# Nanobody mutations against an ABM domain-containing protein

The target was an ABM domain-containing protein from Bacteroidota: MFVRLTFLTIQSKDAEKMKRIYIDKITPVVKAQKGNVGIRLLEPVKGENPEYVSLTEWQTAADAEAYEASGTYRQLVDSLKDMYTAKPVLKTYNVVESKVAITP

The starting nanobody, numbered sequentially along its chain: QVQLVETGGGLVQPGGSLKLSCAASGSTFSDYYMGWYRQAPGKQRELVATMFSASNIHSEDSVKGRFTISRDNAKNTVYLQMNSLKPEDTAVYYCNAWTLSRGLEDYWGQGTQVTVSS

Predicted starting complex, target first:
């Protein structure tokens, strides 16, 4: 499984509007992409870090690459551009195979 | 200004079929994502299906294999063919059209009631 995290710093006045757009518009677009496994928005916990995180999960890295190459990711990020206080940052990850307990 | 009008709702028995239509007026819809959402009483609105093109279609697991979204760009119309209807499909069904190419334009219909009951 391949994971994309987009880190977003959103103006306080726009936070509720951004969340509504994410749920109503961004989510269905991403779910329609070939190989998308899931999407969720992470909201910062008060007093910890200032960033929202858009988390998307993909069956393969190739599926995530096609999503980016299509320009769809860029269009979605740009749709919120007037709400950002800093440039969004994309980081990508492979999921490490889970459920193995690590014992000292 | 774009307007969306849903038709085709009604009362149907379990196992029955309905075909919803959403006619759009205003501009060309070839660059729009089109979708169907539904809201049952006391529940949040949920996505049913969405499409951009024949090769870009998403349906929720609860309706996959039973509901089919399609569009006719010449008629500016999107359809939802609903087969094997169940009582849990009872809801108001809303048509939605939106695009990112013009700064996140978003349009909703007034909704059409679908009731699945004996």
């Amino acid at each position: 499984m391949f994971v994309r995290l987009t880190f977003l710093t959103i103006q306080s006045k726009d936070a509720e509007k951004m969340k509504r757009i994410y749920i109503d518009k961004i989510t269905p677009v991403v779910k329609a992409q070939k190989g998308n496994v899931g999407i969720r928005l992470l909201e910062p916990v008060k007093g910890e870090n200032p960033e929202y995180v858009s988390l998307t999960e993909w069956q393969t890295a190739a599926d995530a690459e096609a999503y980016e190459a299509s320009g769809t990711y860029r269009q979605l990020v740009d749709s919120l551009k007037d709400m950002y206080t800093a440039k969004p940052v994309l980081k990508t990850y492979n999921v490490v195979e889970s459920k193995v307990a690590i014992t000292p | 200004q774009v307007q969306l009008v849903e038709t085709g709702g009604g009362l149907v028995q379990p196992g029955g079929s309905l075909k919803l239509s959403c006619a759009a007026s205003g501009s060309t819809f070839s660059d729009y994502y089109m979708g169907w959402y539904r809201q049952a009483p006391g529940k949040q609105r949920e996505l049913v299906a969405t499409m951009f093109s024949a090769s870009n279609i998403h349906s929720e697991d609860s309706v996959k294999g039973r509901f089919t979204i399609s569009r006719d760009n010449a008629k500016n119309t999107v359809y939802l063919q609903m087969n094997s209807l169940k009582p849990e499909d009872t809801a108001v069904y809303y048509c939605n059209a939106w695009t990112l190419s013009r700064g996140l334009e978003d349009y909703w219909g007034q909704g059409t009631q679908v009731t699945v009951s004996s």

Nothing here was measured: all structures and effects on binding were computed predictions.

## Aspartate in place of Tyr33, phenylalanine in place of Trp98

This pair, in the nanobody's CDR1 and CDR3, was predicted to be damaging. It added a negative charge and shrank an aromatic side chain, but neither the start nor the mutant docked convincingly, so no contact could explain the result.

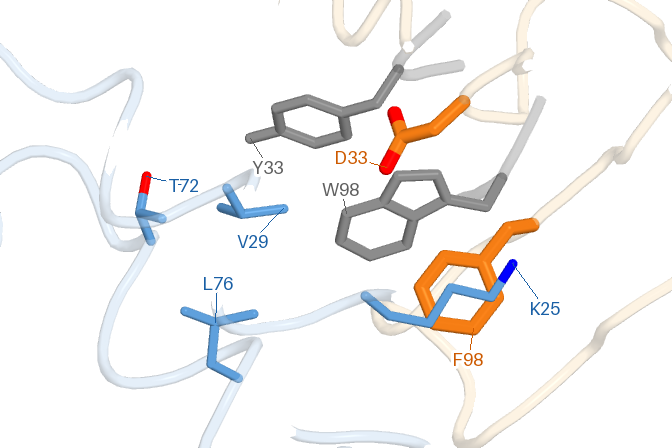
Aspartate in place of Tyr33 and phenylalanine in place of Trp98, with target Lys25 and Val29; old side chains are gray, new ones orange and target residues blue. Dashes in these pictures mark polar contacts in a single prediction; some don't hold up in repeat predictions, and the text doesn't count them.

## Phenylalanine in place of Tyr33, glutamine in place of Thr50

The modelled interaction got weaker than at the start. CDR1 lost a hydroxyl and CDR2 gained a longer polar side chain, with the nanobody's placement still uncertain.

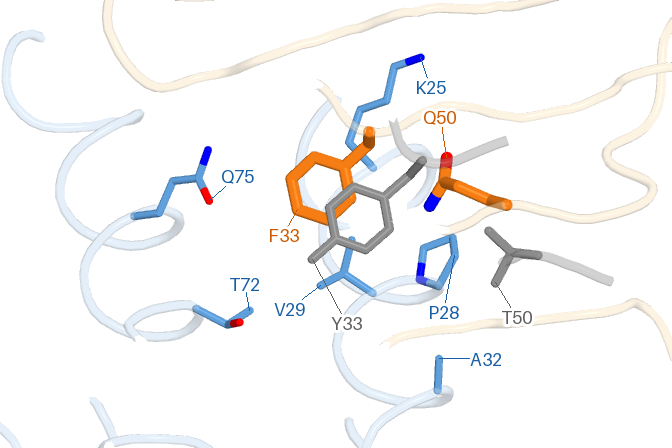
Phenylalanine in place of Tyr33 and glutamine in place of Thr50, with target Pro28 and Val29.

## Threonine in place of Leu104

This CDR3 mutation was expected to reduce affinity. Threonine offers less hydrophobic surface than leucine, though no reliable complex showed whether that mattered.

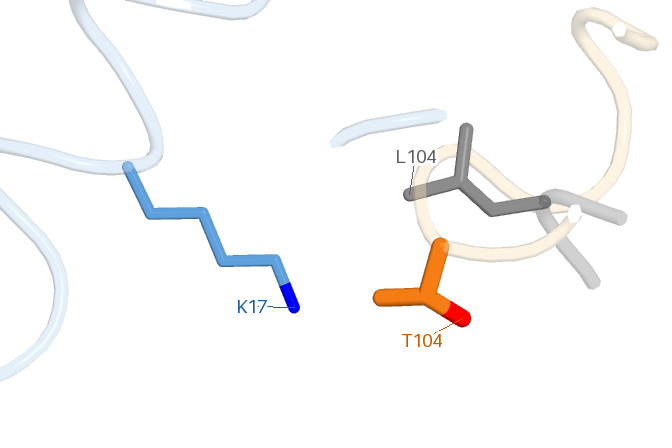
Threonine in place of Leu104, with target Lys17 and the old binder laid onto the new pose.

## Asparagine in place of His58

Exchanging this CDR2 ring for a small amide was predicted to be damaging. The binding mode remained unresolved, leaving the cause unknown.

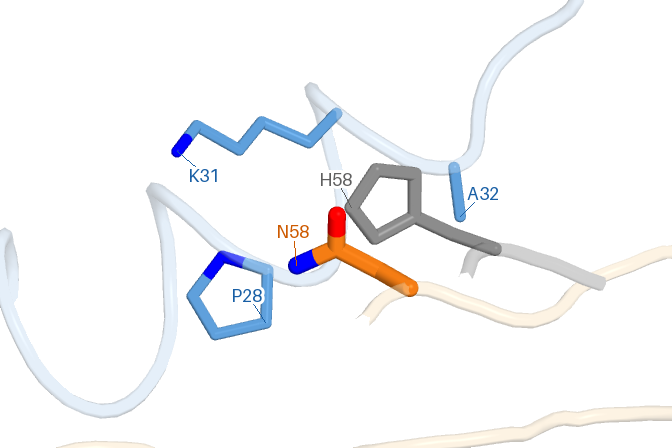
Asparagine in place of His58, with target Pro28, Lys31 and Ala32.

## Tyrosine in place of Asp106

The modelled interaction weakened. CDR3 had traded a negative charge for an aromatic ring, but neither residue could be assigned a partner on the target.

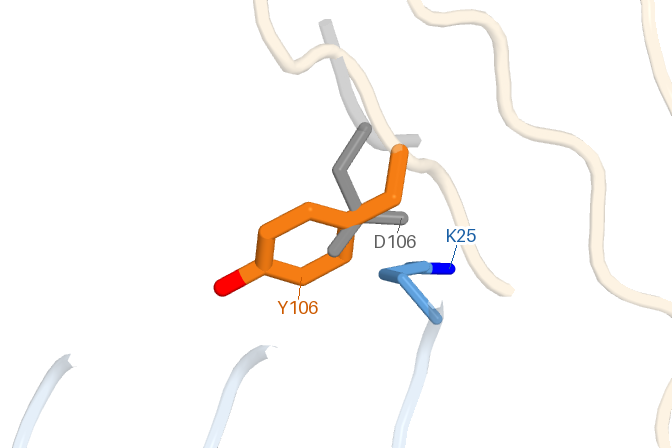
Tyrosine in place of Asp106, with target Lys25.

## Tryptophan in place of Asn56

A loss of affinity was expected from this CDR2 mutation. The large indole offered more surface to bury, yet the nanobody found no settled position.

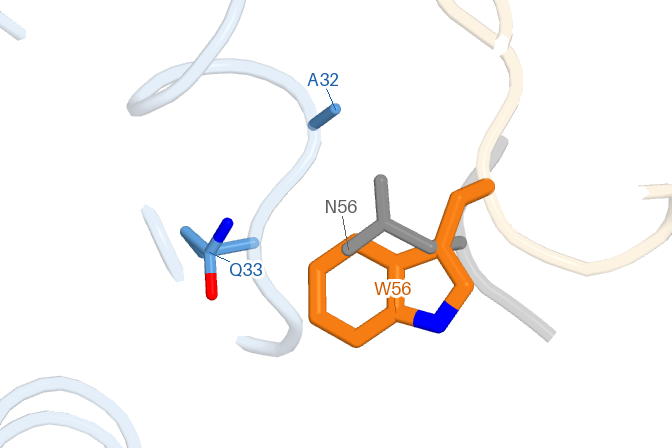
Tryptophan in place of Asn56, with target Ala32 and Gln33.

## Glutamine in place of Leu104

Glutamine, like threonine, was predicted to be damaging at this CDR3 position. Both results suggested a preference for hydrophobic leucine, although there were no trustworthy contacts to support the idea.

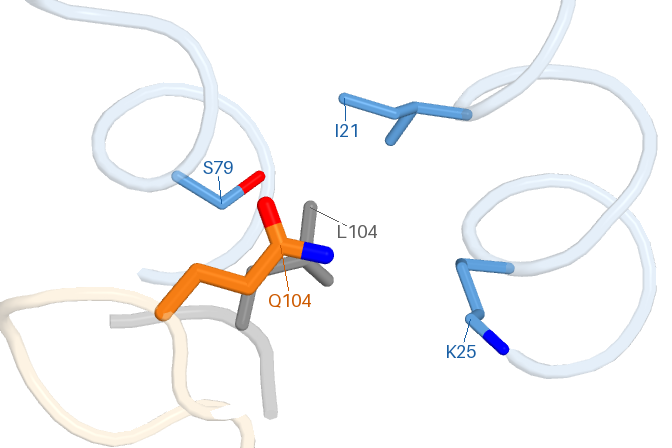
Glutamine in place of Leu104, with target Ile21, Lys25 and Ser79.

## Tyrosine in place of Asn56

This mutant's modelled interaction was weaker than that of the start, still the best design so far. As with tryptophan, an aromatic ring at this CDR2 position left the docking ambiguous.

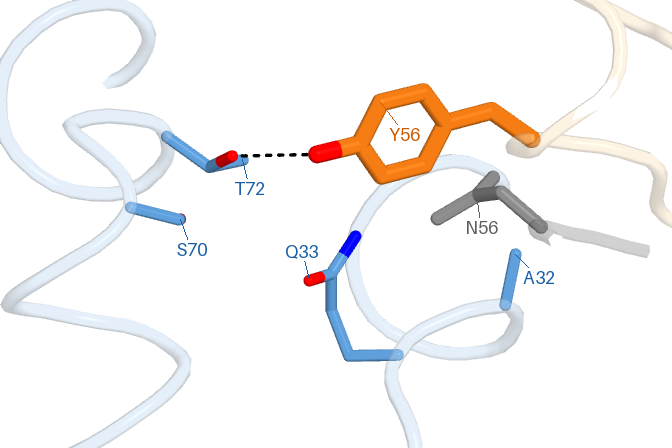
Tyrosine in place of Asn56, with target Ala32 and Gln33.

## Phenylalanine in place of Leu100

The modelled interaction got stronger, and the mutant became the best design so far. With leucine there had been no credible complex. Now the nanobody took a defined position, with Phe100 in CDR3 lying against target Lys25, Ile26, Val29, Gln75, Leu76 and Ser79.

These residues come from two helical stretches. Ile26, Val29 and Leu76 supply hydrophobic surface, as can the aliphatic stem of Lys25. A broad, rigid ring probably filled this patch better than leucine and anchored the loop.

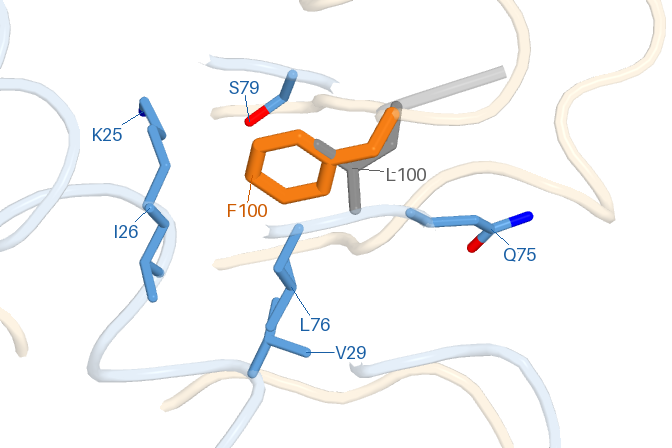
Phenylalanine in place of Leu100, with target Lys25, Ile26, Val29, Gln75, Leu76 and Ser79.

## Lysine in place of Tyr33, aspartate in place of Ser55

Together these were expected to reduce affinity sharply relative to the Phe100 design. Tyr33 in CDR1 had rested on target Val29, and Ser55 in CDR2 had grazed target Ala32. The mutant lost its defined placement. Charges beside these nonpolar residues may have been costly to bury, but the two effects could not be separated.

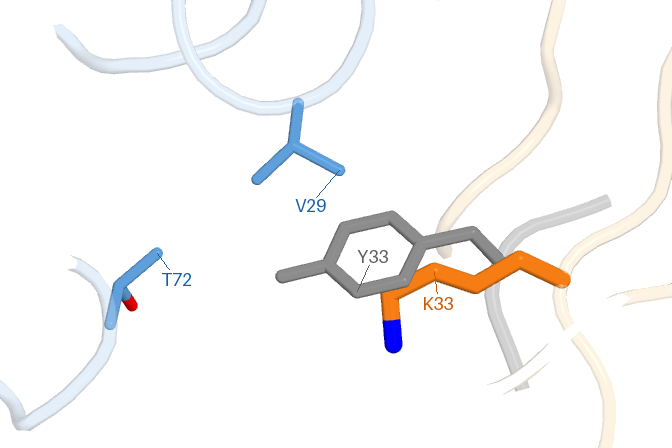
Lysine in place of Tyr33, with target Val29 and Thr72.

## Valine in place of Thr50

This CDR2 mutation was predicted to be advantageous and was carried forward alongside Phe100. Threonine had touched target Pro28, whereas valine, similar in shape but with a methyl for the hydroxyl, made no persistent contact.

The gain seemed to be indirect. Nanobody Phe52 settled onto target Pro28, Val29 and Ala32, while His58 left target Lys31 and Ala32, and Glu60 lost its salt bridge to that lysine. The new hydrophobic packing may have outweighed those losses.

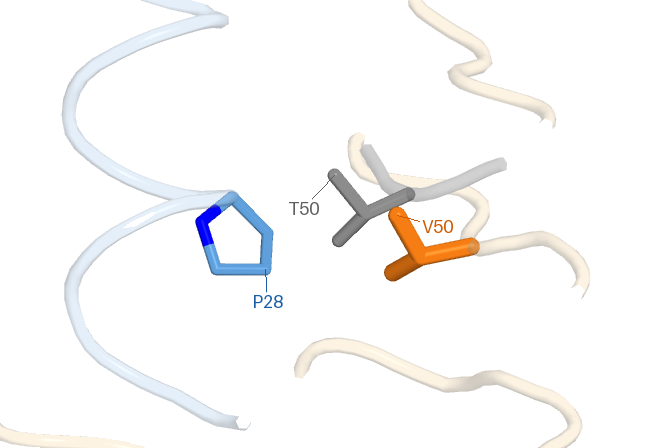
Valine in place of Thr50, with target Pro28.

## Aspartate in place of Trp98

The modelled interaction got much weaker. Trp98 in CDR3 had lain against target Lys25 and Pro28 and hydrogen-bonded to the Lys25 backbone. With aspartate, the complex was no longer well defined. A short carboxylate can neither cover that surface nor donate a hydrogen bond, and the nearby lysine's charge apparently did not compensate.

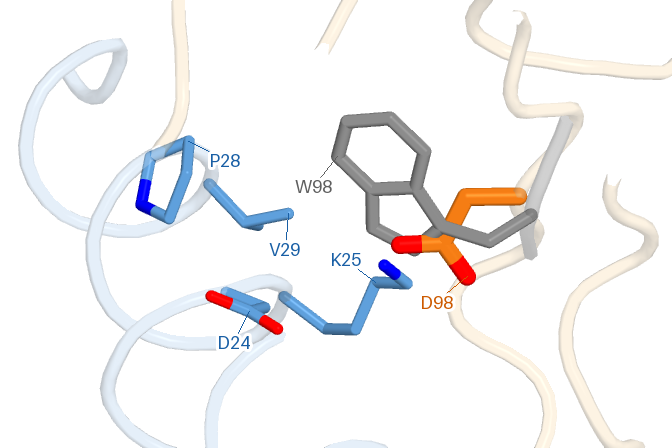
Aspartate in place of Trp98, with target Asp24, Lys25, Pro28 and Val29 and the mutant laid onto the earlier design's pose.

## Arginine in place of Phe52, lysine in place of Asn96

The pair was expected to enhance affinity, and both mutations joined the best design so far. In CDR2, Arg52 gave up phenylalanine's contacts with target Pro28, Val29 and Ala32 and found no steady partner. In CDR3, Asn96 had hydrogen-bonded to target Lys25, while the longer Lys96 reached the backbone of target Asp24.

The nanobody also shifted. Its Val50 met target Pro28, His58 returned to target Lys31, and Ile57 formed a main-chain hydrogen bond with the backbone of target Ala32, while Leu104 left target Ile21. The benefit may have come from this reseating, and neither mutation could be credited alone.

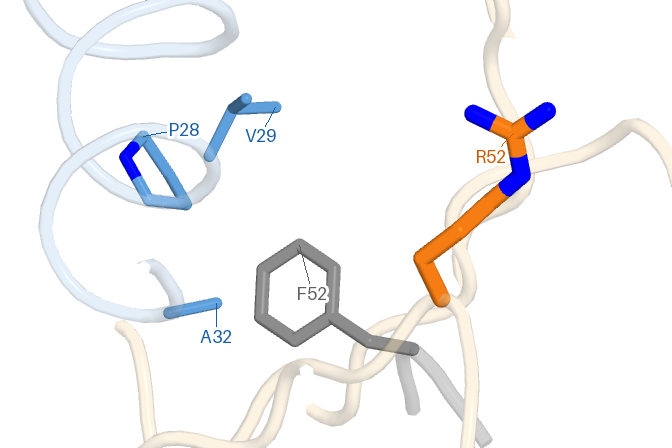
Arginine in place of Phe52, with target Pro28, Val29 and Ala32.

## Asparagine in place of Tyr33, lysine in place of Arg102

The modelled interaction strengthened, and both mutations were kept. Asn33 in CDR1 touched target Val29 as tyrosine had, and neither arginine nor lysine at CDR3 position 102 engaged the target consistently. Elsewhere, nanobody Arg52 came to rest on target Val29, and Tyr37 lost a hydrogen bond to the backbone of target Asp24. The smaller residue at 33 may have made room for Arg52, though its effect was not isolated.

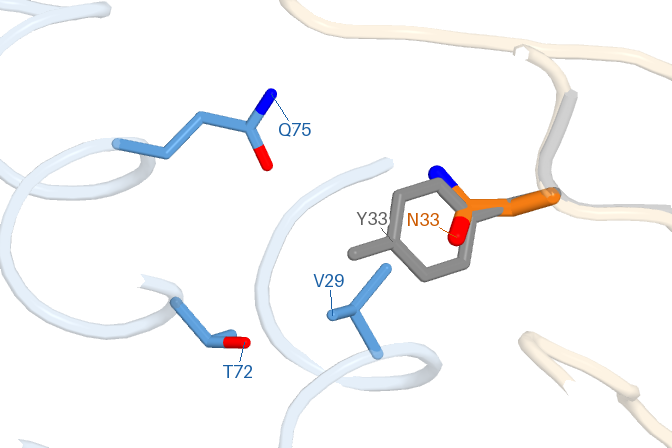
Asparagine in place of Tyr33, with target Val29, Thr72 and Gln75.

## Aspartate in place of Ala54, leucine in place of Asn56

These CDR2 mutations were predicted to be tolerated, with no clear gain, and were not kept. Position 54 stayed clear of the target, and Leu56 sat on target Ala32 as asparagine had.

Other contacts were traded, perhaps evenly. Nanobody Tyr37 replaced Lys96 in hydrogen-bonding to the target Asp24 backbone, and Arg52 gained a bond to the target Val29 backbone and contact with Ala32. Meanwhile, nanobody Asn33 left target Val29 and Ile57 lost its main-chain bond.

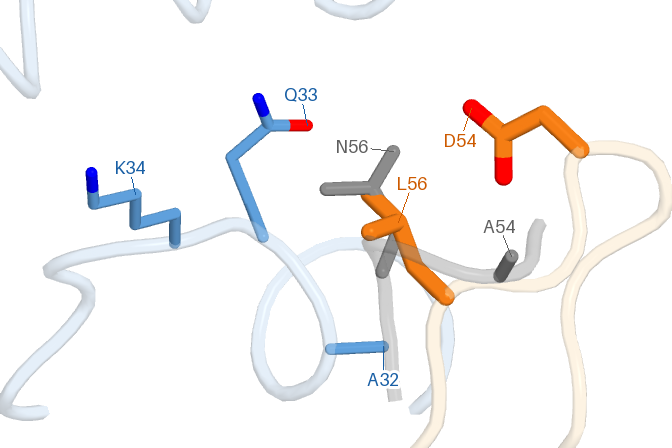
Leucine in place of Asn56 and aspartate in place of Ala54, with target Ala32, Gln33 and Lys34.

## Aspartate in place of Ser55, leucine in place of Asn56

This CDR2 combination was expected to reduce affinity. Asp55 lost serine's light contact with target Ala32, and Leu56 lay on target Gln33, whereas asparagine had lain on Ala32. Since leucine had been tolerated alongside Asp54, Asp55 may have disturbed the loop, moving leucine toward a more polar neighbour.

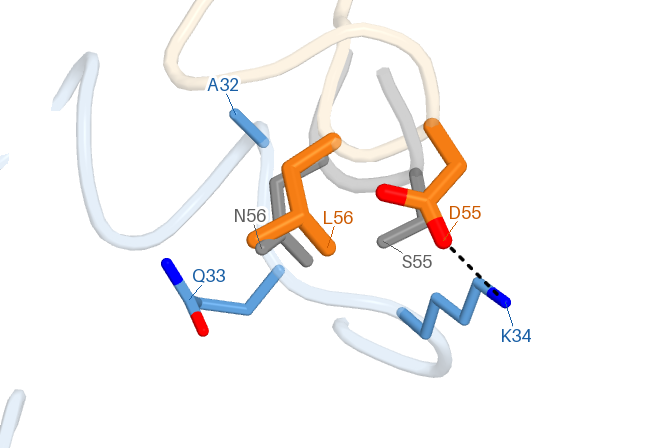
Leucine in place of Asn56 and aspartate in place of Ser55, with target Ala32, Gln33 and Lys34.

## Leucine in place of Met34, leucine in place of Asn56

The prediction for this pair was severely damaging. Position 56 again moved from target Ala32 to Gln33, while neither residue at CDR1 position 34 held a target contact. That hardly explained so large a loss. Residue 34 usually points into a nanobody's core, so a branched side chain there might have altered the support for the loops.

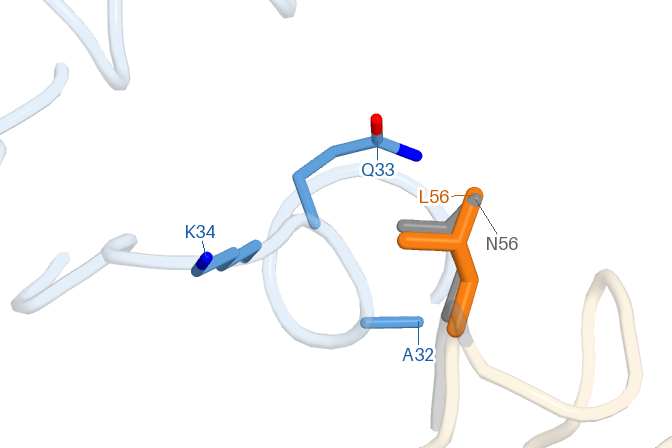
Leucine in place of Asn56, with target Ala32, Gln33 and Lys34.

## Glycine in place of Ser101, tyrosine in place of Asp106

With these CDR3 mutations the modelled interaction became far weaker. Ser101 had only brushed target Gln75, but Asp106 had lain against target Lys25 and formed a salt bridge with it. The mutant no longer docked reliably. Losing the charge pair was a plausible cause, and Tyr106 alone had also fared poorly in the starting design. Glycine may additionally have loosened the loop beside Phe100.

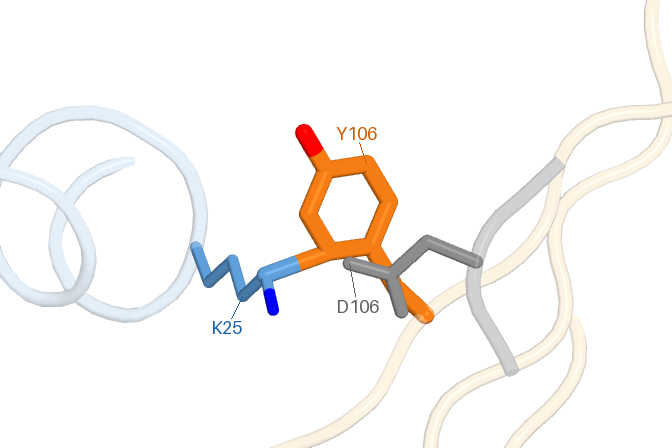
Tyrosine in place of Asp106, with target Lys25.

## Methionine in place of Asn33, phenylalanine in place of Arg52

A large drop in affinity was expected. Met33 in CDR1 kept the contact with target Val29. In CDR2, Arg52 had touched Val29 and hydrogen-bonded to target Gln75; phenylalanine lost that bond and spread across target Val29, Gln33 and Thr72. A new hydrogen bond between the nanobody's Leu104 backbone and target Lys25 did not rescue the mutant.

Phe52 had served in earlier designs, so it was probably not unsuitable in itself. The lost polar bond or crowding with methionine may have mattered in this shifted arrangement.

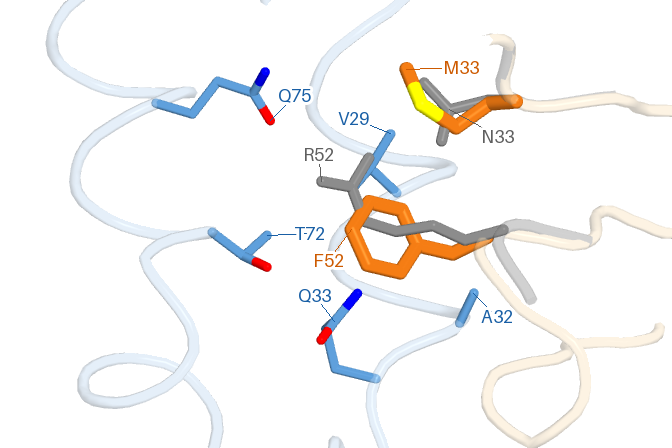
Phenylalanine in place of Arg52 and methionine in place of Asn33, with target Val29, Gln33, Thr72 and Gln75.

## What the predictions favored against this target

The best design overall carried Asn33, Val50, Arg52, Lys96, Phe100 and Lys102: QVQLVETGGGLVQPGGSLKLSCAASGSTFSDYNMGWYRQAPGKQRELVAVMRSASNIHSEDSVKGRFTISRDNAKNTVYLQMNSLKPEDTAVYYCKAWTFSKGLEDYWGQGTQVTVSS

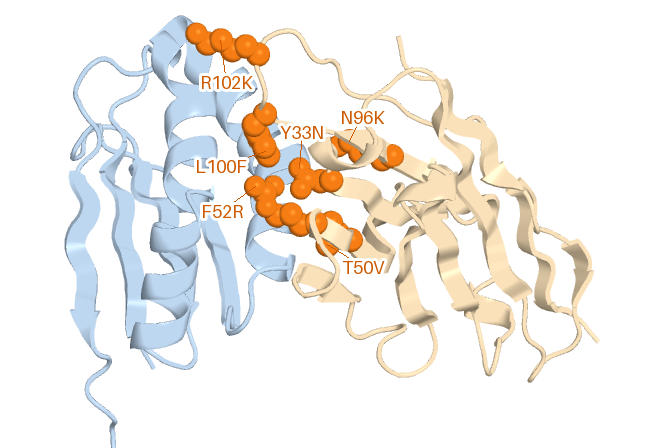
The final complex, with the target pale blue, the nanobody pale orange and side chains differing from the start as orange spheres.

Its modelled interaction was far stronger than the start's, although the interface was predicted with only moderate confidence.

The predictions favored two aromatic anchors in CDR3. Phe100 covered the patch between the target's helices, around Ile26, Val29 and Leu76. Trp98 lay across target Lys25, Pro28 and Val29 and hydrogen-bonded to the Lys25 backbone. Beside them, an acid at nanobody position 106 paired with target Lys25, and Lys96 reached the target Asp24 backbone.

Further along the helix, aliphatic Val50 and framework Leu47 covered target Pro28. Small, neutral Asn33 shared target Val29 with Arg52, which was long and polar enough to bond with target Gln75 too. Nanobody Asn56, His58 and the Ile57 backbone met target Ala32, while His58 and acidic framework Glu60 engaged target Lys31.

The predictions argued against aspartate at nanobody position 98 and tyrosine at 106 and, from the poorly docked start, against aromatics at 56, asparagine at 58 and polar residues at 104. Charges at 33 or 55, leucine at 34, and methionine at 33 with phenylalanine at 52 were disfavored too, though only in paired mutations. Overall, they favored keeping the aromatic anchors and matching the target's flanking lysines with acidic side chains.